How does a small helical protein grip a surface where greasy and charged side chains sit side by side? The target here, a YCII-related domain-containing protein from Cunninghamellaceae, offers a largely helical site on which leucines and a phenylalanine lie among arginines, glutamates and amides. Covering the nonpolar groups risks taking water away from their polar neighbors.

Target sequence: MLQTVQHIRKLSTGPVAKDHPGNEGLQRRLSVRGEHFEKANKDFEQGIIKSGGALLDSPENGKMIGSLMIVEAESIEKARSYIESDIYVRGGVWKSWEIYPYKAALGTK

Starting binder, a 68-residue minibinder: QYIPTPQDERLLARFEAVLETVKKQGNERLVKITEGNIRRIREKGVAKEPEVFEDTVRALEQLARESQ

Predicted starting complex, target first:
Amino acid sequence: MLQTVQHIRKLSTGPVAKDHPGNEGLQRRLSVRGEHFEKANKDFEQGIIKSGGALLDSPENGKMIGSLMIVEAESIEKARSYIESDIYVRGGVWKSWEIYPYKAALGTK
Amino acid sequence: QYIPTPQDERLLARFEAVLETVKKQGNERLVKITEGNIRRIREKGVAKEPEVFEDTVRALEQLARESQ
């Protein structure tokens, strides 16, 4: 039998983060974006991040104003710790964030 | 021993143009950000994620225009 005997399925969460407003928030984001992306890419390869990207204030030439991610964690508390450990928190990029349990109907599994 | 691609060269040219602009403006924060991206492209290329660098240079171009 090839059925996997894995630990309890990890919880998918959908953190939505809002940047510090204005060009100050954008400059903070750009200052640490390289470090953020390197870690996020590793976490994506490991399956921790299922999807991620920037929220824009316009579909054409929009400024980055926040982040939207889908994150796998063992609990909501661990998802919160993961998000709060992001360099965007330490770098003052994100002013606020909300974390919701998430169930994908389409797209990323 | 990284070998630049045509896409690397295209993005480098945009970053270098922004760098010249923000240096003339005296915007040291944007200078530092722009130089970091140039160094990263020269060392590793844009790799498999050129859209990340395109989004960055677009944001820098926009910020540079707004700082005039």

Every structure and outcome here reflects a model's prediction of the interface, not an experiment.

At the start, the binder's second and third helices lay I33, A59, L60 and L63 over the target's L26 and L30, with polar contacts around them. Each variant is built on the best design so far, the incumbent, and compared with it.

The first variant changes Q to S at position 62 and L to M at position 63, and it ranks worse. On the third helix, the short serine loses glutamine's contact with target K63. Methionine still rests against target L26 and Q27 but misses N23. Either loss could be responsible.

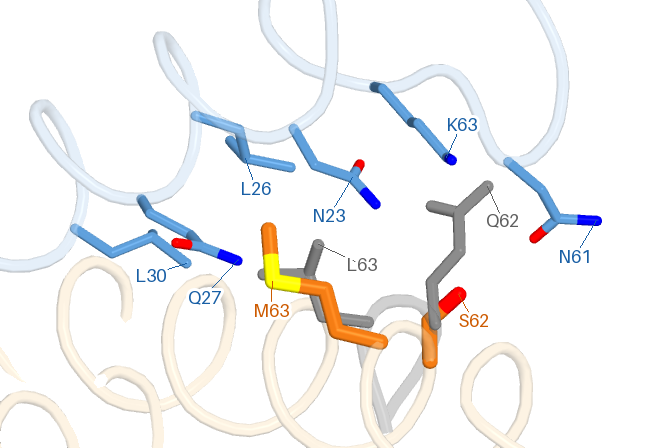
Q62S and L63M near target N23, L26, Q27 and K63, with old side chains gray, new ones orange and target residues blue. The close-ups each come from a single predicted structure, whose polar contacts are dashed; the discussion ignores those that don't recur across predictions.

Changing E to N at position 49, in the loop before the third helix, gives a better predicted binder. The glutamate lay against target F37, whereas asparagine hydrogen-bonds to target N41, and binder K48 gains a salt bridge with target E45. A neutral amide plausibly suits this spot better than an acid beside an aromatic ring. This becomes the incumbent.

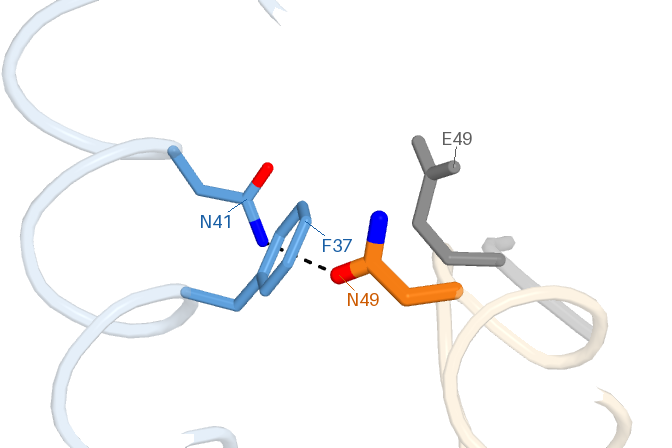
E49N with target F37 and N41.

With L to R at position 63 and E to A at position 66, predicted affinity falls sharply. The model cannot place this variant reliably, so its contacts are unknown. Binder L63 had covered target N23 and L26, while E66 had bonded to target N23 and K63. Adding a positive charge near that lysine while removing its partner may be costly.

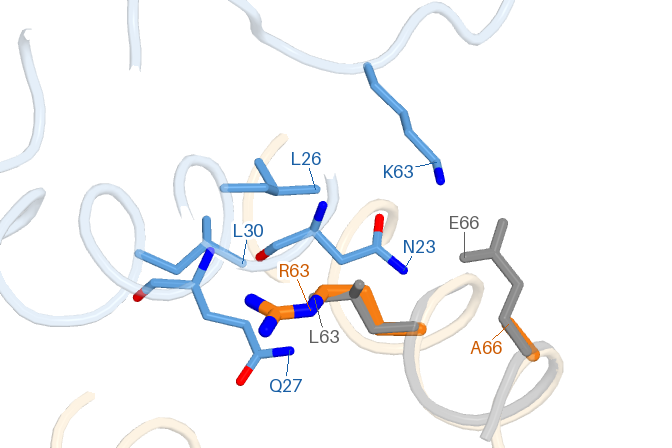
L63R and E66A, overlaid on the incumbent's pose, near target N23, L26 and K63.

Pairing L to A at position 30 with L to F at position 63 also ranks far worse, again without a trustworthy binding geometry. The binder's L30 had leaned on target Q27, next to the patch under its L63. Shrinking one leucine and enlarging the other may spoil their combined fit.

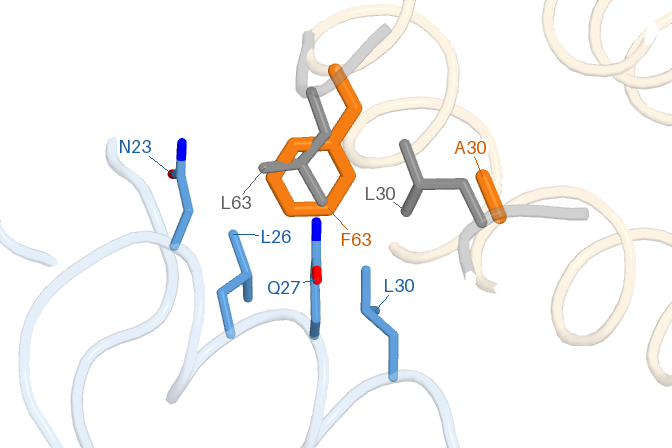
L30A and L63F with target N23, L26, Q27 and L30.

N to G at position 37, together with E to A at position 66, is expected to reduce affinity. Glycine gives up a faint contact with target L30 and may loosen the second helix. Alanine only grazes target N23, losing glutamate's hydrogen bond and its salt bridge to target K63. Bridges to target E38 and E45 vanish too, and new contacts elsewhere apparently do not compensate.

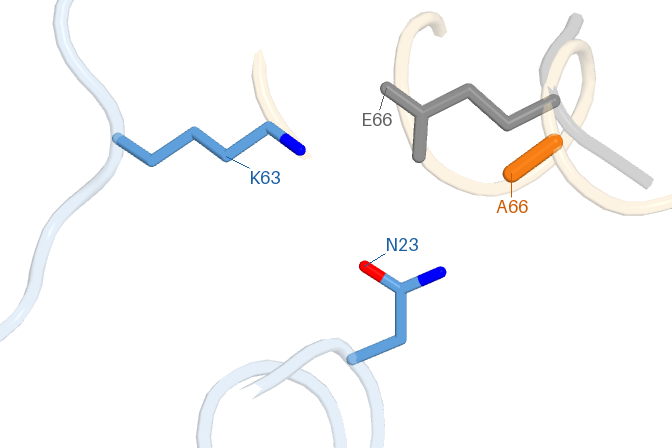
E66A with target N23 and K63.

V to I at position 52 and A to V at position 59 yield a poorer predicted binder. Both larger residues keep their contacts, and isoleucine adds packing against target R33. Binder R58 now reaches target N61 and G62, while binder Q62 leaves target K63, suggesting that the extra bulk shifts the third helix.

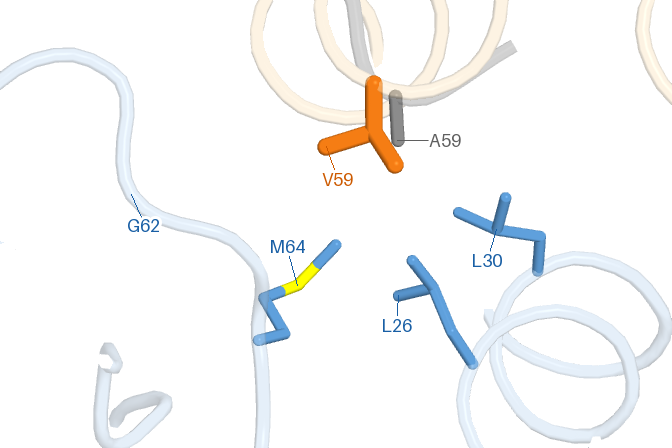
A59V with target L26, L30, G62 and M64.

On its own, R to M at position 29 ranks worse. This second-helix arginine formed a salt bridge with target E24 and lay along Q27, while methionine merely brushes target Q27 and S31. The bridge seems worth more than relief from the like charge of nearby target R28.

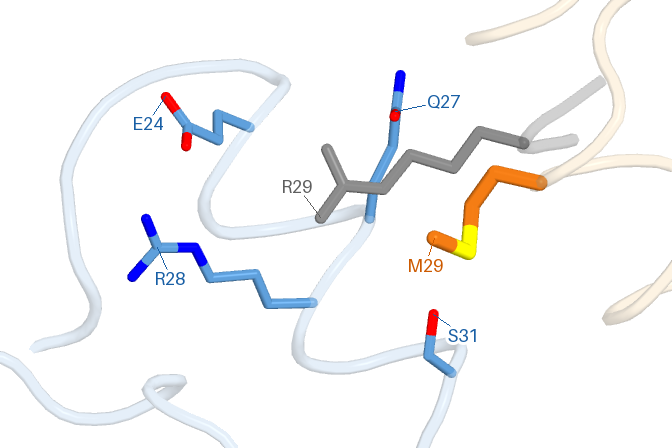
R29M with target E24, Q27, R28 and S31.

A variant carrying L to F at position 63 and E to L at position 66 is expected to be a much weaker binder. Phenylalanine extends leucine's reach to target Q27 and L30, but the new L66 finds no lasting partner, abandoning target N23 and K63. Broader nonpolar contact does not rescue this pair.

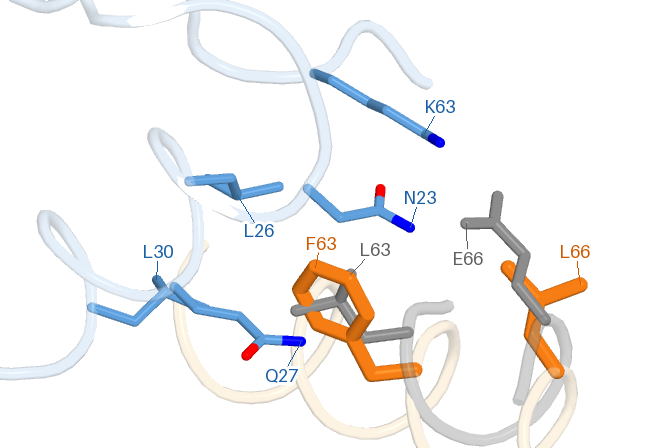
L63F and L66's substitution for E66, with target N23, L26, Q27, L30 and K63.

Predicted affinity rises with K to R at position 24 and N to E at position 37. Position 24, on the first helix, stays clear of the target, and position 37 trades a glancing contact with target L30 for one with G34. Binder L63 picks up target Q27, while binder D55 loses a salt bridge to target R33. These contacts do not explain the gain, but both substitutions carry forward.

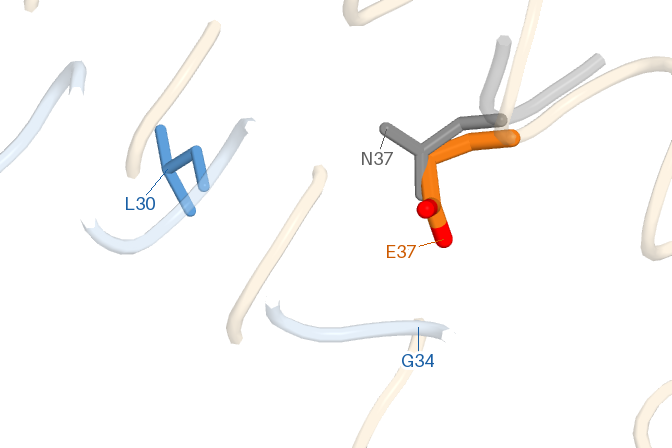
N37E with target L30 and G34.

L to F at position 11 plus D to E at position 55 ranks worse. Position 11, on the first helix, has no stable target contact with either residue. On the third helix, aspartate only skimmed target R33 and M64, whereas the longer glutamate forms a salt bridge with R33. Nothing in these contacts accounts for the decline.

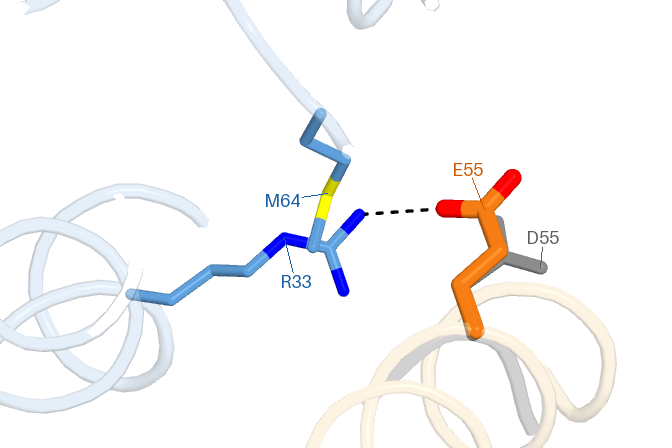
D55E with target R33 and M64.

Taken alone, D to E at position 55 leaves predicted affinity essentially unchanged, and the incumbent stays. The bridge to target R33 forms again, perhaps repaying only the cost of taking both charges from water. This points to F11 as the previous variant's likely liability.

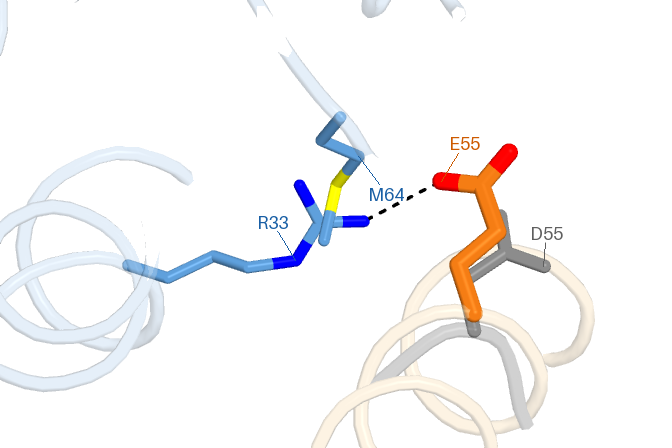
D55E beside target R33 and M64.

Combining K to R at position 23 with D to E at position 55 also ranks about level and is not kept. Glutamate makes the same bridge, and neither basic residue at binder position 23 engages the target.

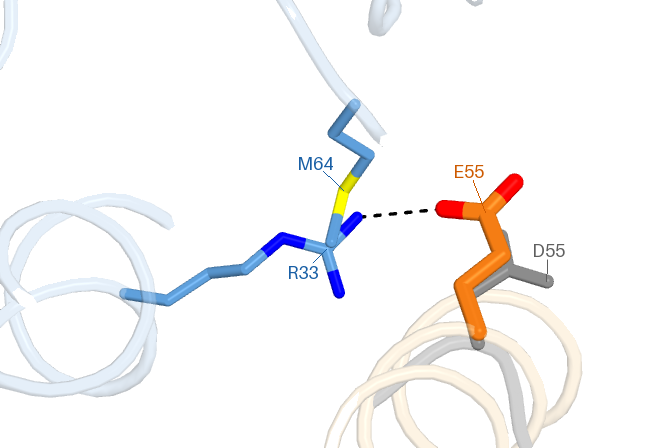
D55E shown against target R33 and M64.

L to F at position 30 and L to Q at position 63 make a far poorer predicted binder. Phenylalanine keeps the contact with target Q27, but glutamine retains only target L26 of leucine's partners. Binder L60 also comes off target L30, and binder E66 loses its bond to target N23, so the pair appears to unsettle the central packing.

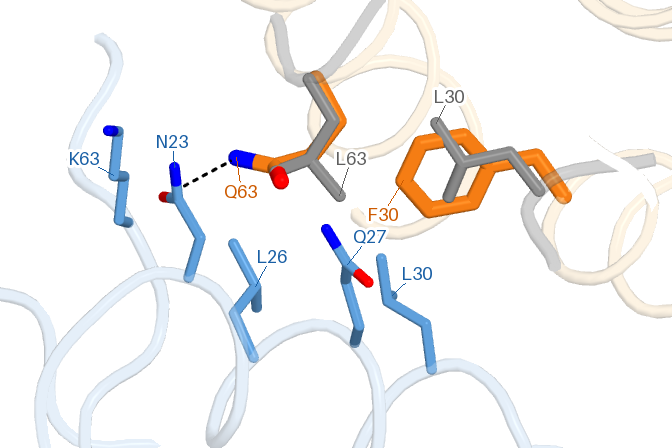
L30F and L63Q with target N23, L26, Q27, L30 and K63.

E to I at position 51, joined by D to E at position 55, is expected to enhance affinity, and this variant takes over as incumbent. Glutamate again bridges to target R33, while position 51, early in the third helix, holds no target contact before or after. Since E55 alone was neutral, I51 probably contributes, by itself or in combination, though the contacts do not show how.

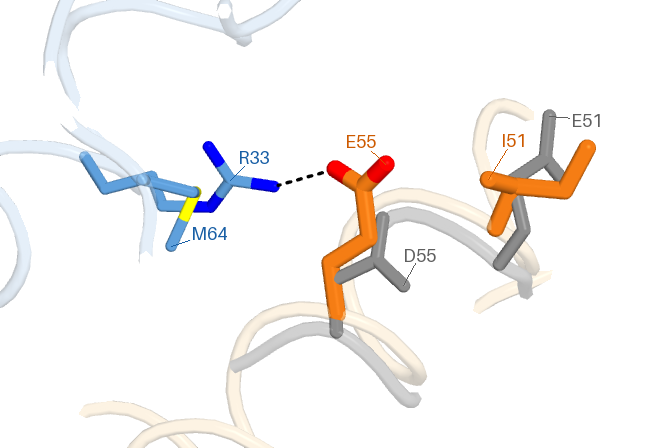
E51I and D55E with target R33 and M64.

R to L at position 29 with L to F at position 60 ranks far worse. Leucine preserves contact with target Q27 but cannot pair with E24, and phenylalanine still meets target L30. Target R33 exchanges its bonds to binder V52 and E55 for a bridge to binder E37, ending up near the like-charged binder R40. Both the lost E24 bridge and this rearrangement could matter.

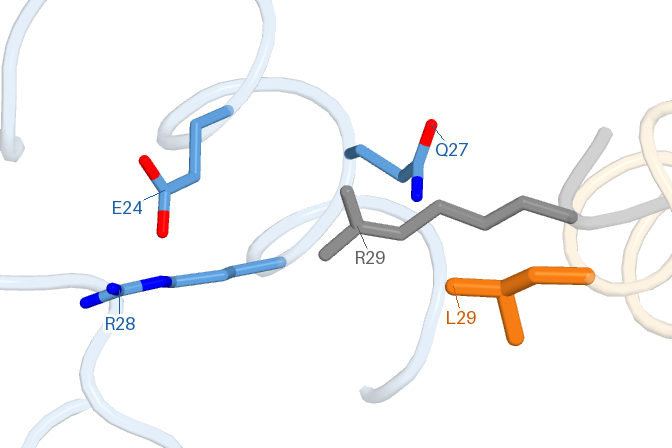
R29L with target E24, Q27 and R28.

Predicted affinity falls steeply with R to T at position 40 and N to L at position 49. Threonine loses the second-helix arginine's contact with target G34 and its salt bridge to E38. Leucine settles on target F37 instead of bonding to N41, and binder K48 lets go of target E45. This end of the site seems to need its polar partners.

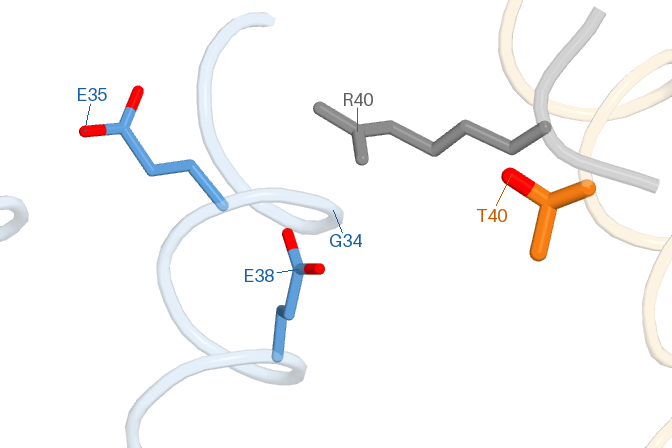
R40T with target G34, E35 and E38.

N to M at position 49 and E to D at position 55 are expected to give a weaker binder. Methionine lies against target F37 and N41 without asparagine's hydrogen bond, and aspartate falls short of bridging to target R33. Because the two acids performed alike earlier, position 49 is the likelier cause.

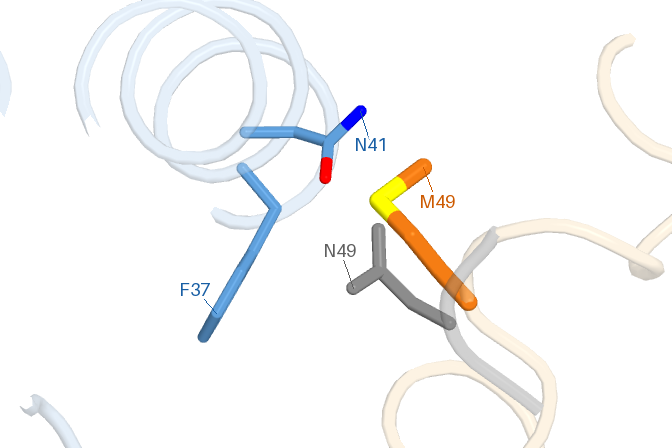
N49M with target F37 and N41.

E to F at position 55 and L to M at position 63 rank far worse. Methionine retains leucine's partners, but phenylalanine leaves target R33 for target L56 and M64. That arginine loses its bond to binder V52 and moves toward binder E37 and R40, while binder A59 slips off target L30. The ring may be displacing the helix, though methionine could share the blame.

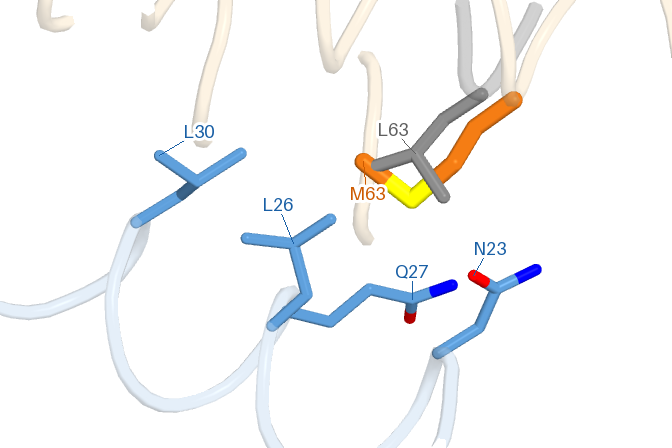
L63M with target N23, L26, Q27 and L30.

By itself, A to V at position 59 produces a much poorer predicted binder. Alanine touched both target L26 and L30, but valine keeps only L26, and binder R58 again reaches target N61 and G62. As both V59 variants show that shift, the branched side chain probably fits poorly in this space.

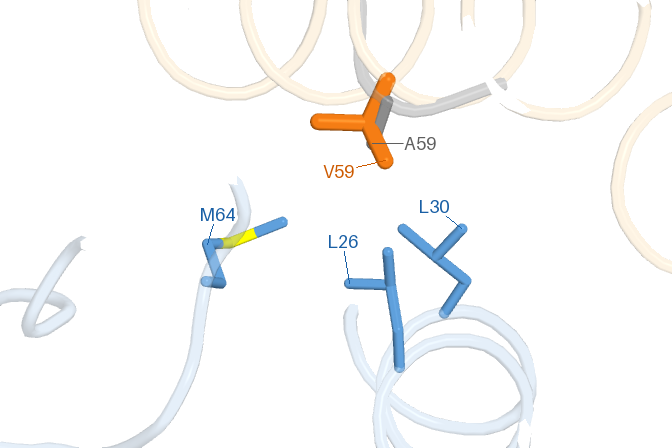
A59V with target L26, L30 and M64.

The best design overall therefore carries R24, E37, N49, I51 and E55, and it ranks far better than the start, with a confidently predicted interface.

Final sequence: QYIPTPQDERLLARFEAVLETVKRQGNERLVKITEGEIRRIREKGVAKNPIVFEETVRALEQLARESQ

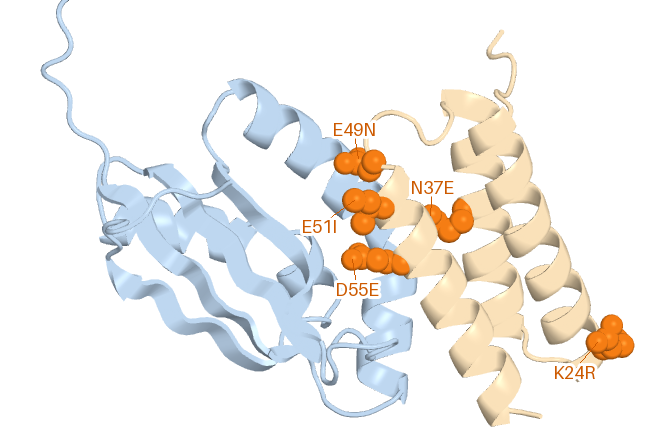
The final complex, target pale blue and binder pale orange, with side chains that differ from the start as orange spheres.

For this target, the predictions favor a compact nonpolar center over its L26, Q27 and L30: a small alanine at binder position 59, isoleucine at 33, and leucines at 30, 60 and 63. Every variant that altered one of those leucines ranked worse, although each carried a second substitution.

Around that center, they favor matched polar partners. Binder R29, R40 and K48 meet target E24, E38 and E45, binder N49 bonds to target N41, and binder E66 holds target N23 and K63. Target R33 is held by the binder's V52 backbone, T56 and an acid at 55, where glutamate alone brings no clear gain. R24, E37 and I51 accompany improvements that the contacts leave unexplained.

The predictions disfavor extra bulk at position 59, aromatic replacements in the center, and nonpolar residues in place of the polar ones at 29, 49, 55 and 66.